An arginine on a short loop between helices is the most distinctive residue of this site on the target, a tetratricopeptide repeat protein from Actinomycetes. The binder is an antibody Fv that meets it with both chains. All structures here, and the direction of every change in binding, are computed predictions that no measurement has confirmed.

Target sequence: MDSYDAFRKAEELLDSRYPRDAVRVVRRVLDEEPGNAAAWELLGRAHFAAAQLKPAEDAFRRLIELEPTSGWAHTALGLALDRQSRPDEAATMHRLATAMGESPRDTTRVDLVEHDHRD

Starting binder: VH: QVQLVQSGAEVKKPGSSVKVSCKASGYTFTTYTMNWVRQAPGQGLEYLGIILALYDVINYNEKFKGRVTITADKSTSTAYMELSSLRSEDTAVYYCARDAPRSGSSDYVFAVWGQGTMVTVSS VL: DVVMTQSPLSLPVTLGQPASISCRSSQSLLDLDGKSSLYWFQQRPGQSPRRLIYQASNRASGVPDRFSGSGSGTDFTLKISRVEAEDVGVYYCMQDIQEPDTFGQGTKLEIK

Predicted complex (target, then binder):
Amino acid sequence: MDSYDAFRKAEELLDSRYPRDAVRVVRRVLDEEPGNAAAWELLGRAHFAAAQLKPAEDAFRRLIELEPTSGWAHTALGLALDRQSRPDEAATMHRLATAMGESPRDTTRVDLVEHDHRD
Amino acid sequence: QVQLVQSGAEVKKPGSSVKVSCKASGYTFTTYTMNWVRQAPGQGLEYLGIILALYDVINYNEKFKGRVTITADKSTSTAYMELSSLRSEDTAVYYCARDAPRSGSSDYVFAVWGQGTMVTVSS
Amino acid sequence: DVVMTQSPLSLPVTLGQPASISCRSSQSLLDLDGKSSLYWFQQRPGQSPRRLIYQASNRASGVPDRFSGSGSGTDFTLKISRVEAEDVGVYYCMQDIQEPDTFGQGTKLEIK
């Protein structure tokens, strides 16, 4: 299975409520593509969904190294820290995310994610 | 038309096993998750586990440690839930429920339910 | 496990009047997409459960607009603006932020 197929499978597993299996599959992508920001994001999402909060934090910090102006990545880190009862560190991340969410470059991506369907 | 049709009611003795079937129609069975949930008389809903037949992956609620087995038969589009070492507390209606596919207008979790299967455990 | 606590557990309502059901979680249900992983289900007498609300506030397809969900984090509310006879049943909240999925105890809505 190549990295594209593995990435798609991990997405399907996470969307199907199999976060632990998604973790295993997306790690195969990262073994081949350690600089793949989308794969680090997916790993963080999968760990967060599995309530594996320290690994989720680590993945989101890695994502921030790759995308330092991502408001979403800072929000994700803040949420992982909140659930670890680290409110001061989380507040710092949320403030950074707010500052980055005012960027015109990121509003289109935020709009696509936030403007999902209302049924 | 999407349907989930479950097997009929069962009466079982303590210590035995029961296997409930859930036959799916009107969609591609293997690409949607199938959940199992139960409801004791006069009680609330309790999650048992989930299967995705496409990848043959299964997760169980840890509470049922080794007593629940969830399987699927792809050729008949049928999911199964087997509960072993039955006790009177296992008397309940057992439901299968499918998640909706991810799409623009689709719901996610527990979108379509089977009619339920009453399992009565009595001596 | 995440504990889901509903109130009231029994809700007698006069036909045509509003109803409100509260659900509280033992931890935040706020997910990475900015939405809360909170769902509402309706179970009419003798029927299977039916999903009403997903992600705290989104009505499922085919659900009348008299049903609305609100709240974020740990405190959530289901409202019925005008109770109709067909709304009799038990209402459950459920979380999907972490395994296993857990349900509230249920709120039995009855016409007075």

Binder residues carry H: for the heavy chain or L: for the light, and target residues have no prefix. Numbering runs sequentially along each chain.

At the start, Arg17 forms salt bridges with H:Asp99, L:Asp96 and L:Asp101 and a hydrogen bond with H:Asn35. CDR-H2 holds the neighbouring Tyr18, while L:Leu32 rests against helical residues including Phe48, Phe60 and Leu79. Each design is made from the best so far, the incumbent, and compared with it.

## Design 1: H:Thr33 and H:Phe110

If the binder takes glutamine in place of H:Thr33 and tryptophan in place of H:Phe110, binding is predicted to go down. In CDR-H1, the glutamine keeps the packing against Ser16 and adds a hydrogen bond to its backbone; in CDR-H3, either ring only grazes Arg17. The pose shifts, however, and the backbones of H:Ile50 and H:Ile51 lose their hydrogen bonds to Tyr18, which may outweigh the gains.

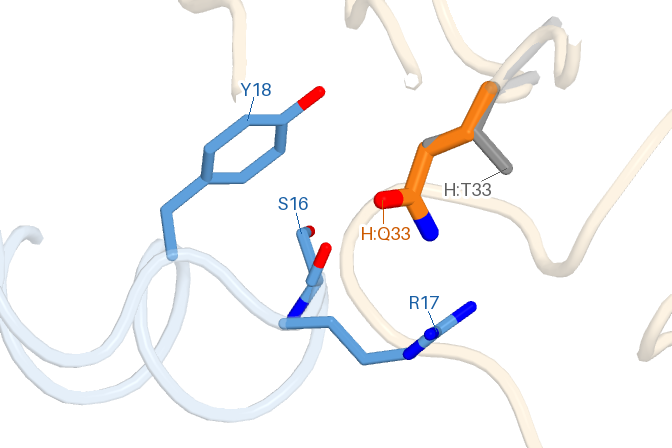
Glutamine (orange) in place of H:Thr33 (gray, laid onto the new pose), with target residues Ser16, Arg17 and Tyr18 in blue. The close-ups each come from a single predicted structure, whose polar contacts are dashed; the text counts only contacts that most of the models share.

## Design 2: H:Ser106 and L:Asp31

With lysine in place of H:Ser106 and tyrosine in place of L:Asp31, predicted binding comes out far weaker than for the incumbent. The CDR-H3 serine has no lasting target contact, and the CDR-L1 aspartate only brushes Phe48 and Leu79. The variant cannot be placed reliably, so contacts leave the loss unexplained.

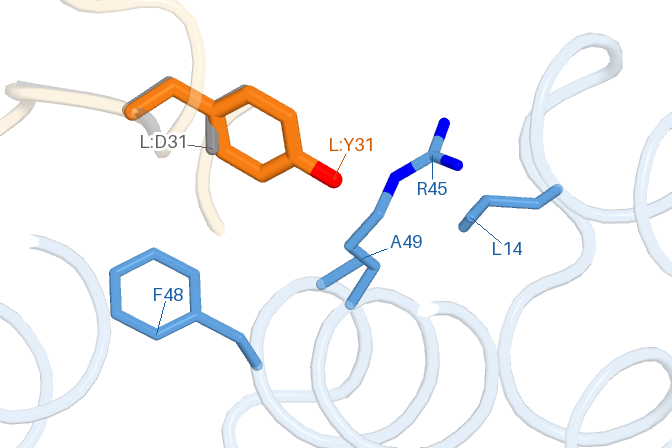
Tyrosine in place of L:Asp31, with Leu14, Arg45, Phe48 and Ala49.

## Design 3: H:Asn59 and L:Asp96

With phenylalanine in place of H:Asn59 and glutamate in place of L:Asp96, interaction with the target is expected to be strongly disfavoured. In the incumbent, the asparagine lies against Tyr18 and the aspartate pairs with Arg17. A bulky ring or a longer acid might crowd this loop, but no dependable pose emerges to test either idea.

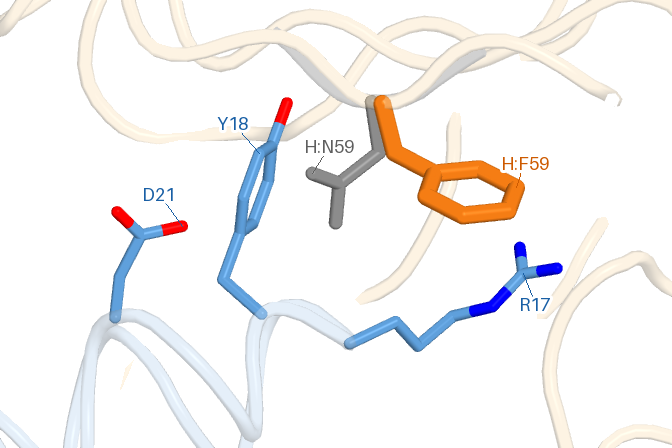
Phenylalanine in place of H:Asn59, laid onto the earlier pose, with Arg17, Tyr18 and Asp21.

## Design 4: H:Thr33, H:Asp107 and L:Glu99

For serine in place of H:Thr33, lysine in place of H:Asp107 and methionine in place of L:Glu99, binding is expected to hold about level. In a shifted pose, the serine trades packing against Ser16 for a hydrogen bond to its backbone. Position H:107 has no stable contact with either charge, and the methionine gives up the glutamate's faint touch near Arg17. The incumbent stays.

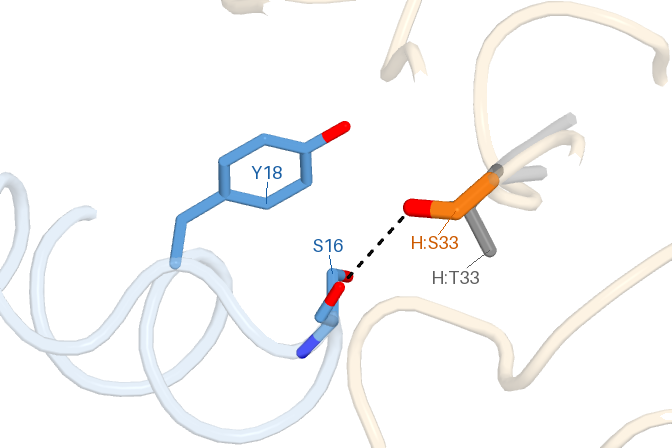
Serine in place of H:Thr33, with Ser16 and Tyr18.

## Design 5: H:Gly104 and H:Val109

Judged against the incumbent, a design with lysine in place of H:Gly104 and leucine in place of H:Val109 has a firmer predicted hold. Both lie in CDR-H3. The longer leucine packs against Arg17, which valine scarcely reaches. The lysine, unlike the glycine, meets Arg118, though this brings like charges together. Added packing plausibly outweighs that repulsion, and both replacements are carried forward.

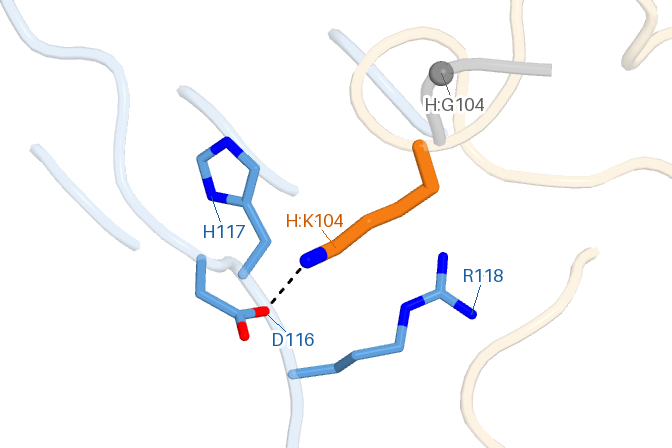
Lysine in place of H:Gly104, the old binder laid onto the new pose, with Asp116, His117 and Arg118.

## Design 6: H:Arg102 and L:Asp31

If alanine is put in place of H:Arg102 and threonine in place of L:Asp31, predicted binding drops steeply. The arginine only skims Asp15, the aspartate is similarly peripheral, and the variant has no trustworthy pose. L:Asp31 also changes in design 2, hinting that it supports the shape of CDR-L1, though neither design isolates it.

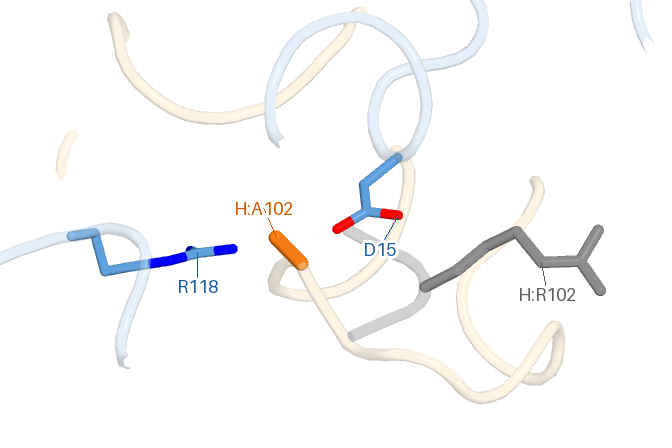
Alanine in place of H:Arg102, laid onto the earlier pose, with Asp15 and Arg118.

## Design 7: H:Ser103 and L:Glu99

With arginine in place of H:Ser103 and leucine in place of L:Glu99, computed binding comes out stronger than for the incumbent. Where serine offers Asp15 a hydrogen bond, the long, positive arginine lies against it and forms salt bridges with both Glu11 and Asp15. In CDR-L3, the leucine exchanges a salt bridge with Arg20 for packing against Arg17.

The pose moves, and H:Asn35, H:Asp99 and H:Leu109 lose their grip on Arg17. The new charge pairing may help repay that cost. This design becomes the incumbent.

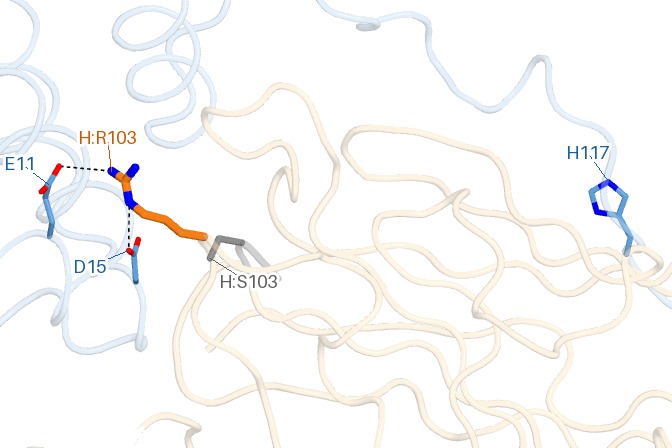
Arginine in place of H:Ser103, with Glu11, Asp15 and His117.

## Design 8: L:Asp31 and L:Asp33

With isoleucine in place of L:Asp31 and glutamine in place of L:Asp33, the interaction is predicted to be heavily disfavoured. These aspartates make only glancing contact, the former with Phe48 and Leu79, the latter with Arg105, and the variant's placement is uncertain. Loop shape or lost negative charge could be responsible, but the contacts do not say.

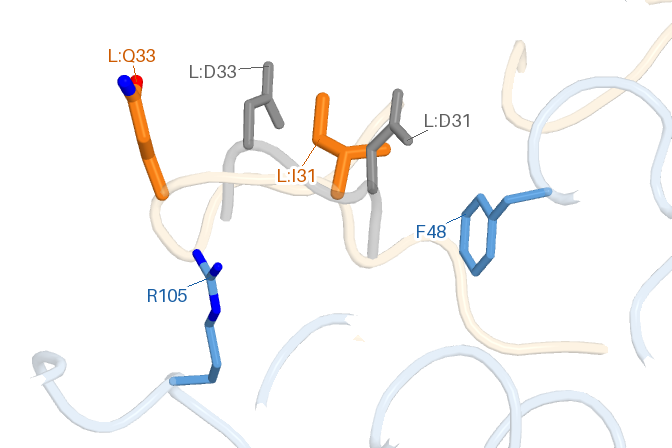
Isoleucine in place of L:Asp31 and glutamine in place of L:Asp33, laid onto the earlier pose, with Phe48 and Arg105.

## Design 9: H:Asn59 and L:Leu30

For valine in place of H:Asn59 and methionine in place of L:Leu30, binding is expected to stay about the same. Valine packs against Tyr18, which the asparagine hardly touches in this incumbent. As the pose shifts, methionine settles against Arg105, leaving the leucine's partner, Leu79. The changes may be individually mild or may cancel, and neither is kept.

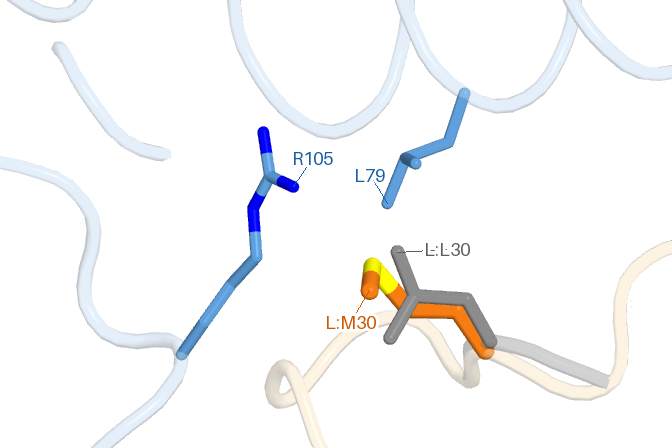
Methionine in place of L:Leu30, the old binder laid onto the new pose, with Leu79 and Arg105.

## Design 10: H:Thr33, H:Ala53 and H:Leu54

Against the incumbent, serine in place of H:Thr33, serine in place of H:Ala53 and lysine in place of H:Leu54 give a firmer modelled hold. The lysine lies against Glu12 and pairs with its charge, where leucine has no regular partner. H:Ser33 again swaps packing for a hydrogen bond to the Ser16 backbone, and H:53 stays out of steady contact.

The pose adjusts, returning H:Asn35, H:Asp99 and H:Leu109 to Arg17 and drawing the like-charged H:Arg102 away. Both this and the new salt bridge probably help, although no replacement can be credited alone. All three pass into the new incumbent.

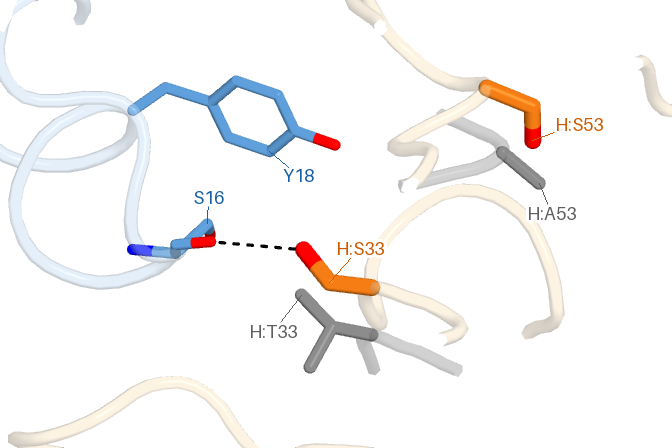
Serines in place of H:Thr33 and H:Ala53, with Ser16 and Tyr18.

## Design 11: H:Arg103 and L:Leu99

If the binder receives leucine in place of H:Arg103 and phenylalanine in place of L:Leu99, binding is predicted to fall a long way. The arginine's salt bridges to Glu11 and Asp15 vanish, as do its hydrogen bond to His115 and the now marginal contact of L:99 with Arg17. Neither new side chain engages the target in the shifted pose. Leaving the acidic patch without its positive partner is the likeliest cause.

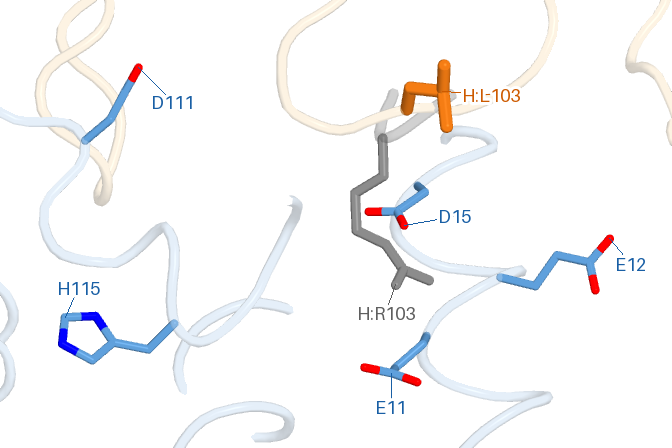
Leucine in place of H:Arg103, with Glu11, Glu12, Asp15, Asp111 and His115.

## Design 12: H:Tyr55 and L:Asp96

With phenylalanine in place of H:Tyr55 and lysine in place of L:Asp96, predicted binding comes out weaker than for the incumbent. The ring still covers Lys9, Glu12 and Leu13, but lacks the hydroxyl that bonds to Glu12. The lysine turns a salt bridge with Arg17 into a meeting of like charges, which a new backbone hydrogen bond seems unable to offset. Either loss could contribute.

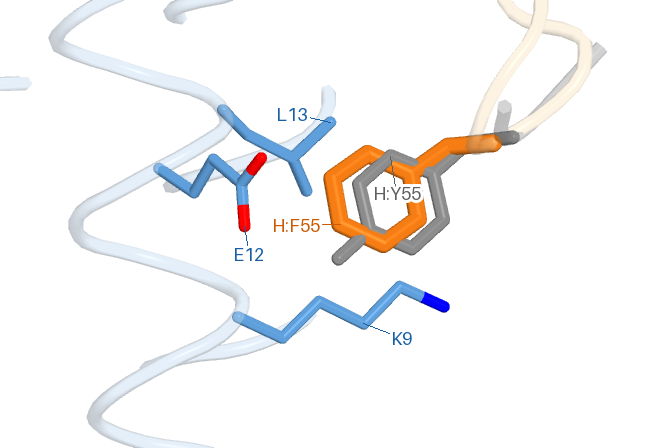
Phenylalanine in place of H:Tyr55, with Lys9, Glu12 and Leu13.

## Design 13: L:Asp33 and L:Asp101

With glycine in place of L:Asp33 and glutamine in place of L:Asp101, the modelled interaction is greatly disfavoured. The backbone hydrogen bond from L:33 moves from Thr108 to Arg105. The neutral glutamine cannot keep the salt bridge and scarcely meets Arg17. The pose also shifts, loosening H:Ile50 from Arg17 and Tyr18, which suggests that the acid helps position the target loop, although the flexible glycine may share the blame.

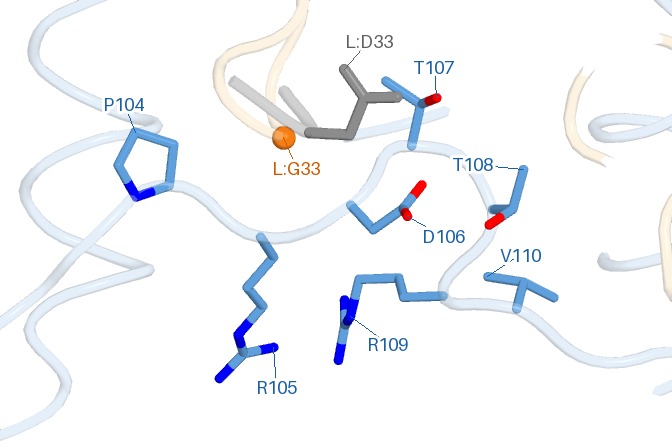
Glycine in place of L:Asp33, with the target segment from Pro104 to Val110.

## Design 14: H:Leu109 and L:Asp33

For glutamine in place of H:Leu109 and leucine in place of L:Asp33, binding is expected to fall. Position H:109 still packs against Arg17, but L:33 loses its backbone hydrogen bond to Thr108, and H:Asn35 no longer bonds to Arg17. The cost may be indirect, arising from how the loops sit.

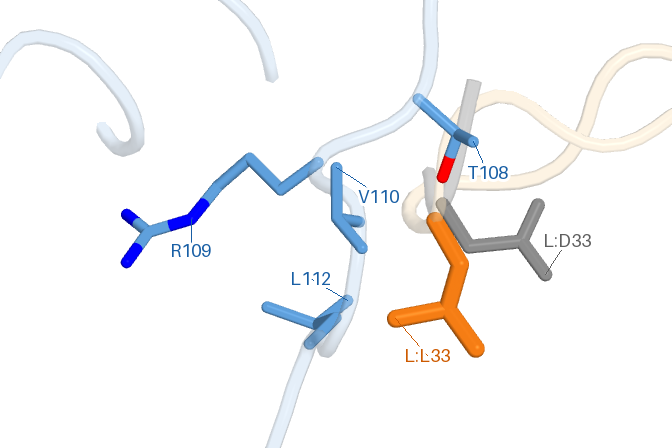
Leucine in place of L:Asp33, with Thr108, Arg109, Val110 and Leu112.

## Design 15: H:Ser33, H:Asp99 and L:Gly34

Judged against the incumbent, arginine in place of H:Ser33, arginine in place of H:Asp99 and serine in place of L:Gly34 give a far looser predicted hold. H:Arg33 keeps the bond to the Ser16 backbone and adds packing against Ser16 and Tyr18, while L:34 loses a slight touch on Thr107 and Thr108. H:Arg99 sets a positive charge beside Arg17 where a salt bridge stood. That repulsion probably contributes most, as the pose shifts and H:Asn35 and H:Ile50 let go of Arg17.

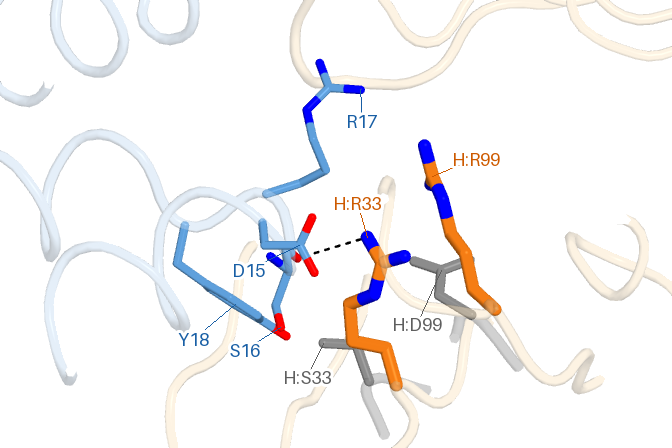
Arginines in place of H:Ser33 and H:Asp99, with Asp15, Ser16, Arg17 and Tyr18.

## What the target asks of a binder

Design 10, which includes the replacements of designs 5 and 7, is the best overall. It is predicted to bind far better than the start, with a confidently modelled interface.

Final binder: VH: QVQLVQSGAEVKKPGSSVKVSCKASGYTFTTYSMNWVRQAPGQGLEYLGIILSKYDVINYNEKFKGRVTITADKSTSTAYMELSSLRSEDTAVYYCARDAPRRKSSDYLFAVWGQGTMVTVSS VL: DVVMTQSPLSLPVTLGQPASISCRSSQSLLDLDGKSSLYWFQQRPGQSPRRLIYQASNRASGVPDRFSGSGSGTDFTLKISRVEAEDVGVYYCMQDIQLPDTFGQGTKLEIK

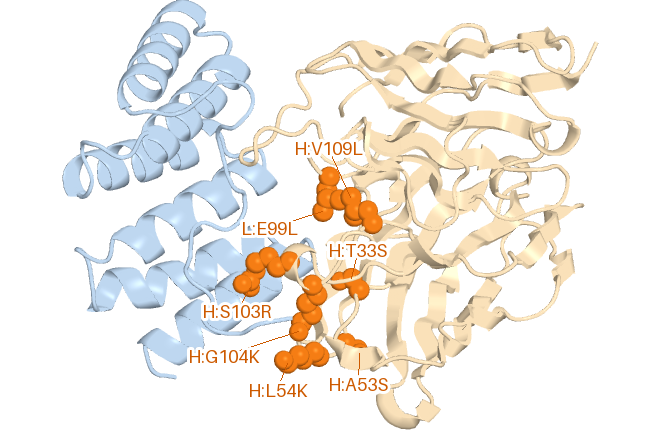
The final complex, with the target pale blue, the binder pale orange and side chains that differ from the start as orange spheres.

The predictions favour an acidic pocket for Arg17, with aspartates at H:99, L:96 and L:101, a hydrogen bond from H:Asn35 and leucine packing at H:109. Tyr18 is held by the CDR-H2 backbone and the aliphatic H:Ile50, H:Leu52 and H:Val57, while a small serine at H:33 suits Ser16. The acids Glu11, Glu12 and Asp15 call for long positive side chains, arginine at H:103 and lysine at H:54, alongside the ring and hydroxyl of H:Tyr55. Leucines at L:30 and L:32 cover the nonpolar surface around Leu79.

The predictions disfavour designs that neutralise or reverse the aspartates around Arg17 or make H:103 nonpolar. They also disfavour every design that replaces L:Asp31 or L:Asp33, despite the modest contacts of these residues. Since replacements always come in groups, each preference for a single position remains an inference.